# A minibinder against ribosomal protein S18-alanine N-acetyltransferase

The target was ribosomal protein S18-alanine N-acetyltransferase from Nitrospirota.

Target sequence: MARSASIRLFFERMTAKDVETIVAIEEVSYTSPWTRRMFESELWENPFSFAYVAREEDHRQIVGYTLFWLVYDELHLMNVAVDPAWRGKGIGEELVRFALETGKRRHIRMATLEVRASNFTAQSLYRKLGFYQVGVRRNYYREPREDALLLQYDFPPQSD

Starting binder: MVFTLEDAEELLRAAGMPVKASELEARREKNYIVARVKGRPEGRTAYVLFDLERGDAQVRFPR

The predicted pose of the binder on its target:
Amino acid sequence: MARSASIRLFFERMTAKDVETIVAIEEVSYTSPWTRRMFESELWENPFSFAYVAREEDHRQIVGYTLFWLVYDELHLMNVAVDPAWRGKGIGEELVRFALETGKRRHIRMATLEVRASNFTAQSLYRKLGFYQVGVRRNYYREPREDALLLQYDFPPQSD
Amino acid sequence: MVFTLEDAEELLRAAGMPVKASELEARREKNYIVARVKGRPEGRTAYVLFDLERGDAQVRFPR
């Protein structure tokens, strides 16, 4: 019986010292990347923002990050990105699972996200994890102009 | 210090999201008043955060 290997990850709260590395990953991961100031605003000015880096175990190098909001009883997934040198190893999936597990521990009822209609790789990952489409936001993205799919994940009932 | 749903409506309109105050809800979370669109997730594209201690407001949009 064969088992696939997995990378062991160490999750930590994102800090100001991480931001330069995160911006570098962001710039090669998104067509309209967030700026350093936008990350700093989330870290210092949004009390509902949760930002985490994933470090690989051997050298504690940052290999990816996730940023999400916990507001009311909902999780809004904002950023999931993996360092290009580390893609194809299941790290993106682990980042999303980490966000969902954080929501579970905080009794969140559902998670949502927006994703470009053309981003089939990310959509496939989210659907694998149990997200489903609940809407379309026409021309939500501006550069380039594109629709967003709105995807939702429903957390299992607490008492079950 | 007072922050109303009409204040949230104005902030959202200025940020490009025209919604009526009657479509909004708000509640206190921590030292903030947090306003959002009522109802299902496809209607909730932004949050208004009003800091009760500082008396300022911000609008946050999902990515």

All structures and binding outcomes here are computational predictions, and none has been measured in an experiment.

## The binder's strands and the loop around its Pro41

Round one paired Tyr47Phe with Leu49Arg, and against the parent, our starting design, it was predicted to lose heavily on binding. On the binder's third strand, Tyr47 had rested against the target's Trp69, Val71 and His76 and hydrogen-bonded to that histidine, while Leu49 had leaned on the target's Phe48. The variant could not be placed reliably. Removing a hydroxyl or bringing charge to an aromatic surface could each have hurt, and this round could not separate them.

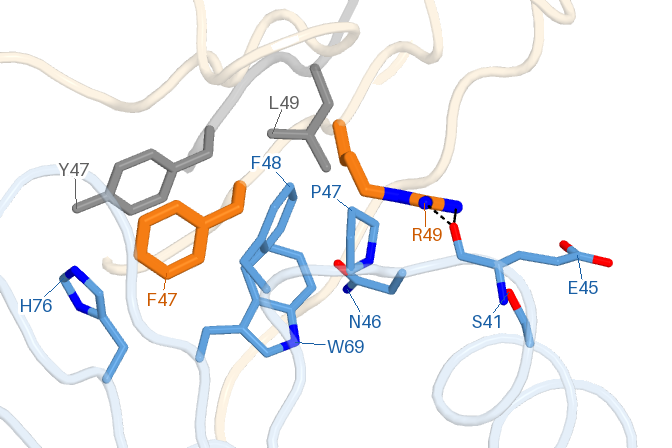
Tyr47Phe and Leu49Arg near the target's Phe48, Trp69 and His76, with old side chains gray, new ones orange and target residues blue. Dashes in these pictures mark polar contacts in a single prediction; the text goes by what most predictions agree on, which may be fewer bonds.

In round two, Glu29Ser with Arg44Ser appeared strongly detrimental to predicted binding. On the binder's first strand, Ser29 still touched the target's Phe48 but lost the glutamate's hydrogen bond to the backbone of target Tyr72. In the loop, Ser44 only grazed the target, and the salt bridge to target Glu74 passed from binder Arg44 to Arg40. Serine may have been too short at either site.

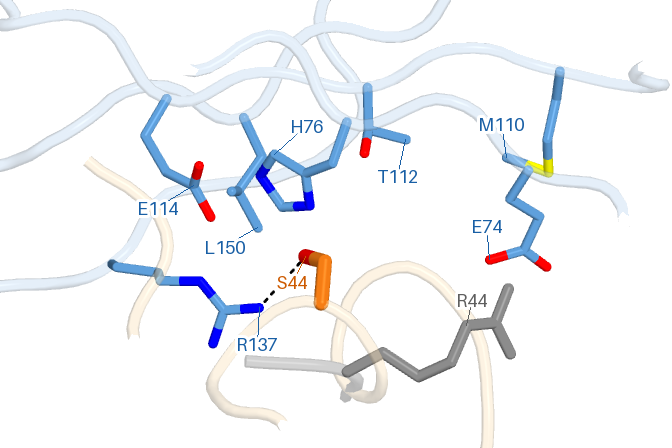
Arg44Ser with the target's Glu74, His76 and Arg137.

What happened to predicted binding with Arg60His, in round three, was that it fell sharply. From the binder's fourth strand, Arg60 had formed a hydrogen bond to the target's Ser41 and a salt bridge to its Glu42, while lying against its Asn46 and Trp69. Histidine kept only the packing, and the binder's loop contacts rearranged. Shorter and mostly uncharged, it presumably could not serve that acidic helix.

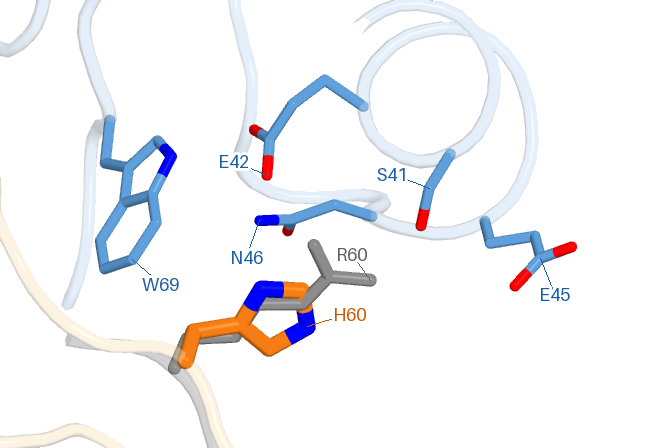
Arg60His with the target's Ser41, Glu42, Asn46 and Trp69.

Against the parent, round four's Pro41Glu likely lost on binding, as modeled. This loop proline had nestled against the target's Met110 and Thr112, its backbone hydrogen-bonded to target Arg137. Glutamate found no lasting contact, and the neighboring binder residue lost its own backbone bond to Arg137. The proline's rigid ring may have helped hold the loop in shape.

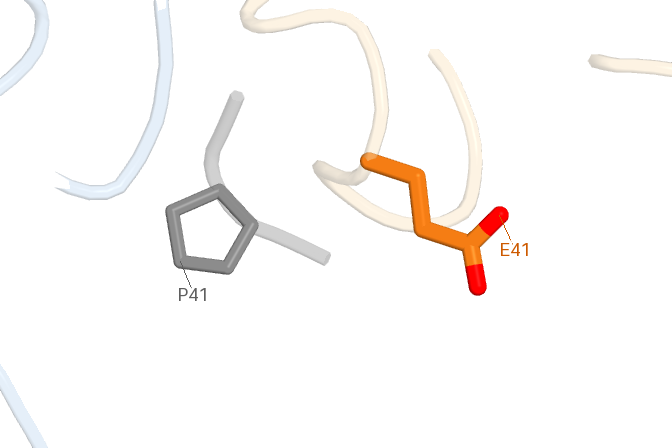
Pro41Glu, with the old binder laid onto the new pose and no target residue close enough to draw.

## The edge beside the target's Tyr72 and Phe48

In round five, Arg36Pro appeared highly detrimental to predicted binding, with no dependable model of the complex. Arg36, on the binder's second strand, had lain against the target's Tyr72 and paired with its Glu74. Proline removed the charge and also the backbone NH that strands use for pairing, so the fold itself may have suffered.

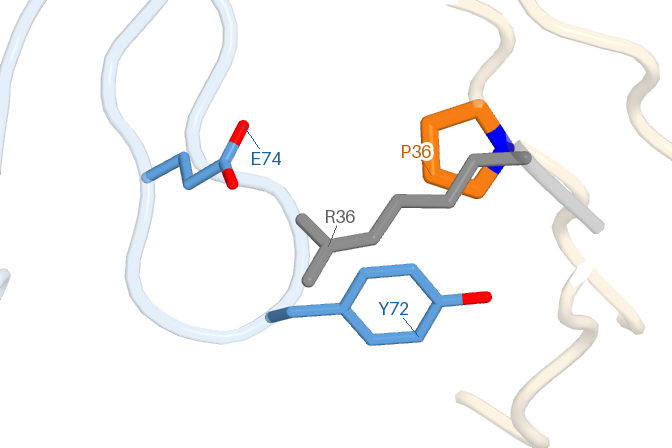
Arg36Pro with the target's Tyr72 and Glu74.

With Arg36Tyr in round six, expected binding went steeply down, and the binder's placement was again uncertain. Tyrosine is comfortable in strands, so proline's backbone problem could not explain both results. Neither replacement could make a salt bridge to the target's Glu74, which suggested that the long, positive side chain mattered.

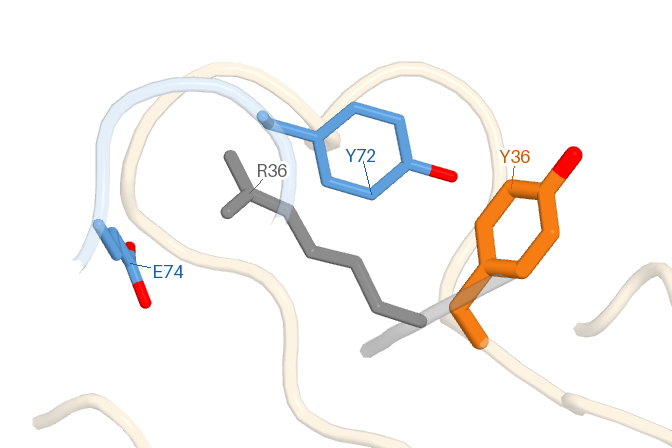
Arg36Tyr with the target's Tyr72 and Glu74.

Round seven's Lys30Leu roughly tied with the parent on predicted binding. In a binder loop, lysine had hydrogen-bonded to the backbone of the target's Pro47, and leucine instead settled against the target's Phe48. One modest contact seemed to have paid for another. The salt bridge from binder Arg44 to target Glu74 also disappeared, at no evident net cost. We kept the starting design as the parent.

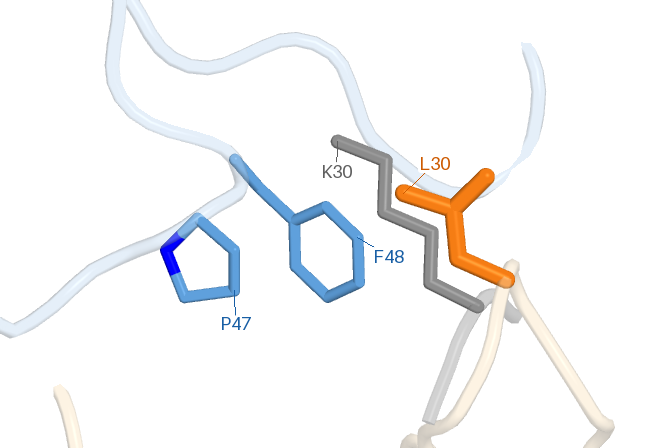
Lys30Leu with the target's Pro47 and Phe48.

## The binder's tail and its arginines

Arg63Phe, in round eight, appeared detrimental to predicted binding. The binder's terminal arginine had made a salt bridge to the target's Glu26, hydrogen-bonded to the backbone of its Ser32, and lain against its Tyr30, Trp34 and Met78. Phenylalanine sat elsewhere, against the target's Glu114, Arg137 and Tyr140. The binder's loop also lost its backbone bonds to Arg137, and binder Arg44 came close to that like charge. The original site apparently called for charge and hydrogen bonding along with bulk.

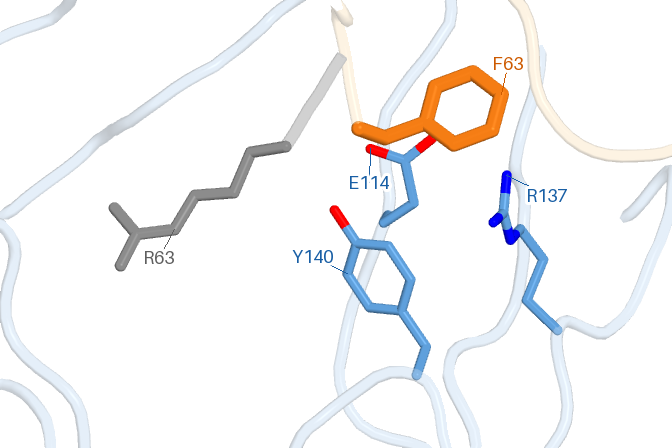
Arg63Phe with the target's Glu114, Arg137 and Tyr140, the old binder laid onto the new pose.

In round nine, with Arg44Tyr and Arg60Gln together, computed binding dropped a long way. No trustworthy arrangement of the complex emerged. The pair removed charges that had met the target's Glu74 and Glu42, respectively. Round three made binder position 60 a reasonable suspect, but the tyrosine could have contributed too.

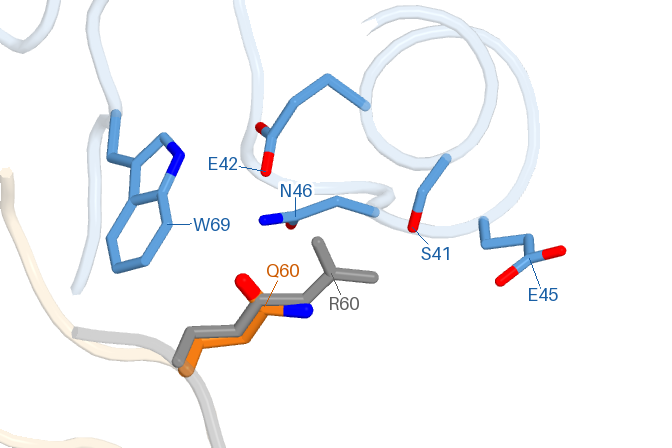
Arg60Gln with the target's Ser41, Glu42, Glu45 and Trp69.

Against the parent, round ten's Arg27Tyr was expected to lose on binding by a wide margin. On the binder's first strand, Arg27 had touched the target's Tyr72 and hydrogen-bonded to it through the binder's backbone. Tyrosine could in principle have done both, yet the variant had no reliable docked position. The contacts did not explain this result.

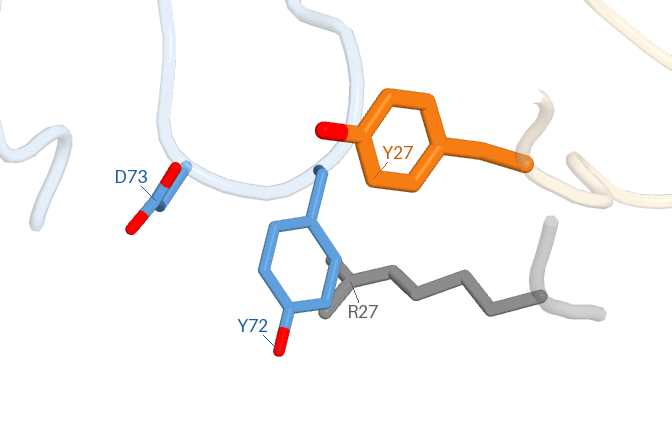
Arg27Tyr with the target's Tyr72 and Asp73.

In round eleven, Arg60Leu appeared detrimental to modeled binding, though less so than histidine had been. Leucine kept contact with the target's Trp69 but gave up its Ser41, Glu42 and Asn46, while binder Leu49 picked up target Pro47. As with histidine, packing alone seemed unable to replace arginine's polar interactions.

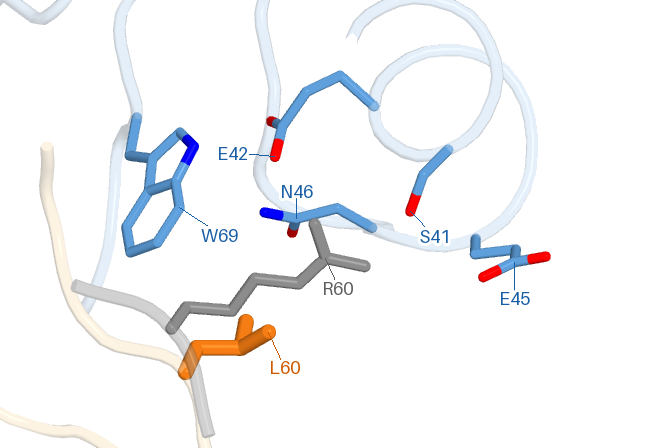
Arg60Leu with the target's Ser41, Glu42, Asn46 and Trp69.

## The face against the target's Phe48, Val71 and Trp69

What happened to predicted binding with Leu49Phe, in round twelve, was that it went up. On the binder's third strand, leucine had reached only the target's Phe48, whereas phenylalanine covered its Val71 as well. The larger ring plausibly filled this hydrophobic patch better.

The binder's loop shifted too. Its Arg40 met the target's Leu150 and Gln152, and its Gly43 took over a backbone bond to target Arg137, while the bridge from binder Arg44 to target Glu74 lapsed. This variant became the parent.

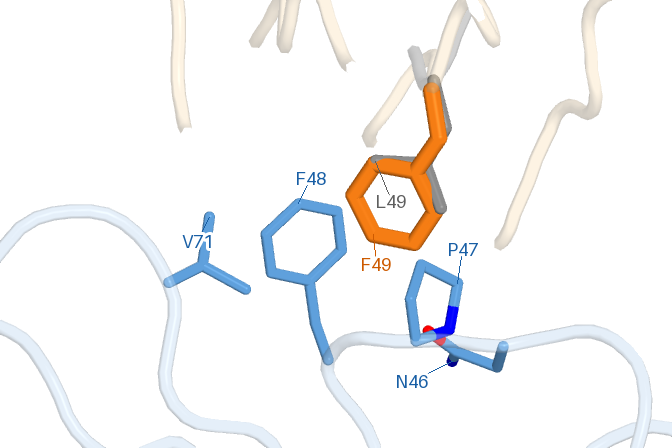
Leu49Phe with the target's Pro47, Phe48 and Val71.

Against that new parent, round thirteen's Glu25Ile lost on predicted binding. At this position on the binder's first strand, both side chains merely brushed the target's Tyr72, so the contacts offered no explanation. We stayed with glutamate.

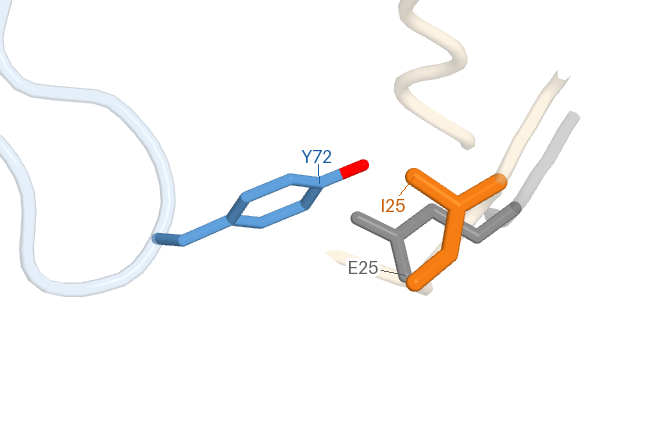
Glu25Ile with the target's Tyr72.

In round fourteen, Glu29Met with Pro62Val appeared beneficial to predicted binding. Binder Glu29 had by then been touching the target's Phe48 and Tyr72, with a hydrogen bond to the latter's backbone. Methionine surrendered that bond, kept the packing and added target Val71.

In the binder's tail, Val62 retained the proline's contacts with the target's Trp69 and Met78 and added its His76, but lacked the backbone bond to its Tyr140. Binder Tyr47 also reached target Tyr72. Broader nonpolar packing may have outweighed the lost bonds, although neither replacement could be credited alone. Both joined Phe49 in the next parent.

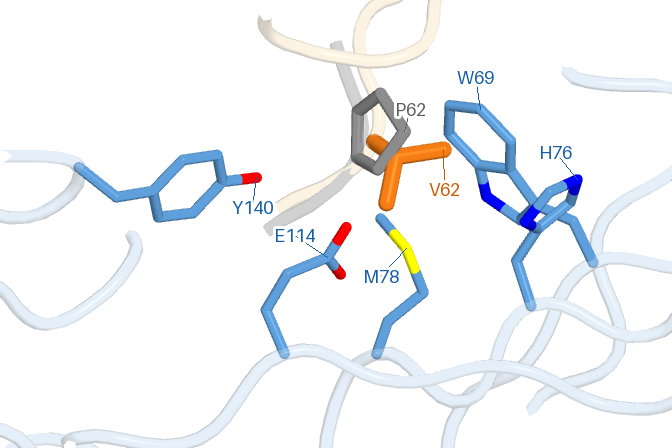
Pro62Val with the target's Trp69, His76, Met78 and Tyr140.

With Val34Tyr in round fifteen, expected binding fell sharply. On the binder's second strand, valine had fitted against the target's Phe48 and Tyr72, with a backbone hydrogen bond to the latter. Tyrosine touched target Val71 and Tyr72 but lost Phe48 and that bond. Binder Arg27 also lost its backbone bond to Tyr72, and binder Met29 came away from Phe48 and Val71. The big ring probably crowded out its neighbors.

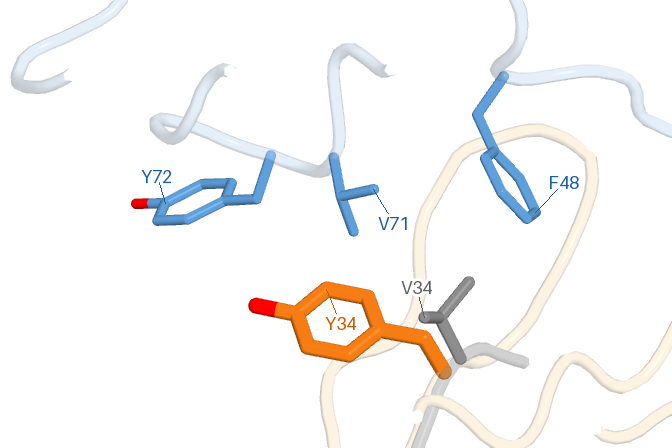
Val34Tyr with the target's Phe48, Val71 and Tyr72.

Against the parent, round sixteen's Tyr47Gly was predicted to lose heavily on binding. The binder's tyrosine had spanned the target's Trp69, Val71, Tyr72 and His76 and hydrogen-bonded to the histidine. Glycine left no side chain to do either job and could also have loosened the strand. The complex could not be modeled with confidence.

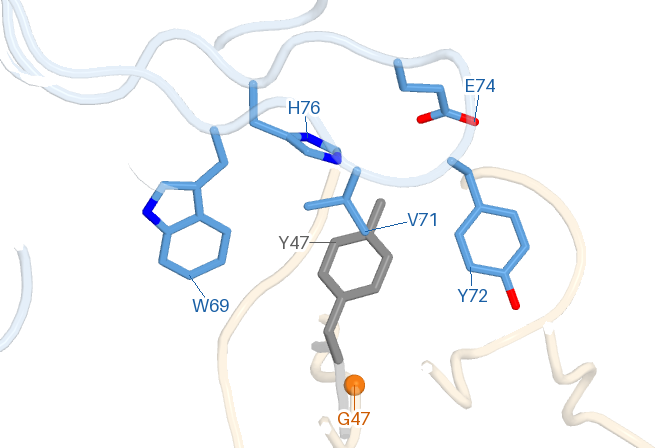
Tyr47Gly with the target's Trp69, Val71, Tyr72 and His76, the variant laid onto the earlier design's pose.

## The whole interface

The best design came from round fourteen and carried Glu29Met, Leu49Phe and Pro62Val. It had a confidently modeled interface and was predicted to bind far better than the starting design.

Final binder: MVFTLEDAEELLRAAGMPVKASELEARRMKNYIVARVKGRPEGRTAYVFFDLERGDAQVRFVR

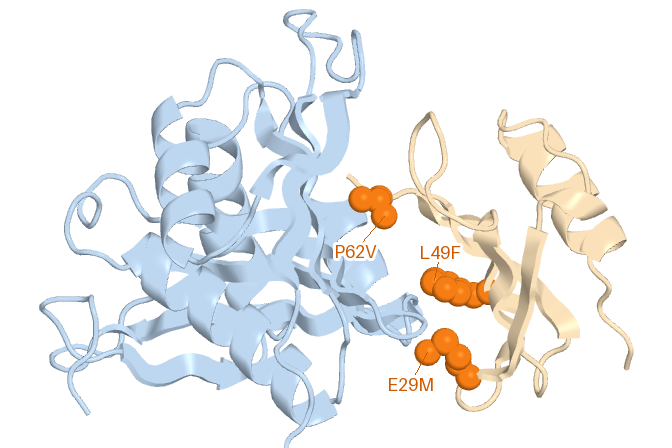
The final complex, with the target pale blue, the binder pale orange and the side chains that differ from the start as orange spheres.

So what did this target want? The predictions favored well-fitted hydrophobic side chains over its Phe48, Val71 and Tyr72: phenylalanine at binder position 49, a compact valine at 34 and tyrosine at 47, which also bonded to the target's His76. Methionine at 29 and valine at 62 were favored as a pair.

Around that core, the models preferred arginines at binder positions 36, 60 and 63, facing the target's Glu74, its Glu42 and Glu45, and its Glu26, respectively. They also favored keeping the binder's Pro41 and, for less clear reasons, its Arg27 and Glu25. Binder position 30 accepted lysine or leucine, and the salt bridge from binder Arg44 seemed dispensable. The changes to avoid, on these predictions, were stripping charge from arginines 36, 60 and 63, emptying position 47, and forcing a large ring into position 34.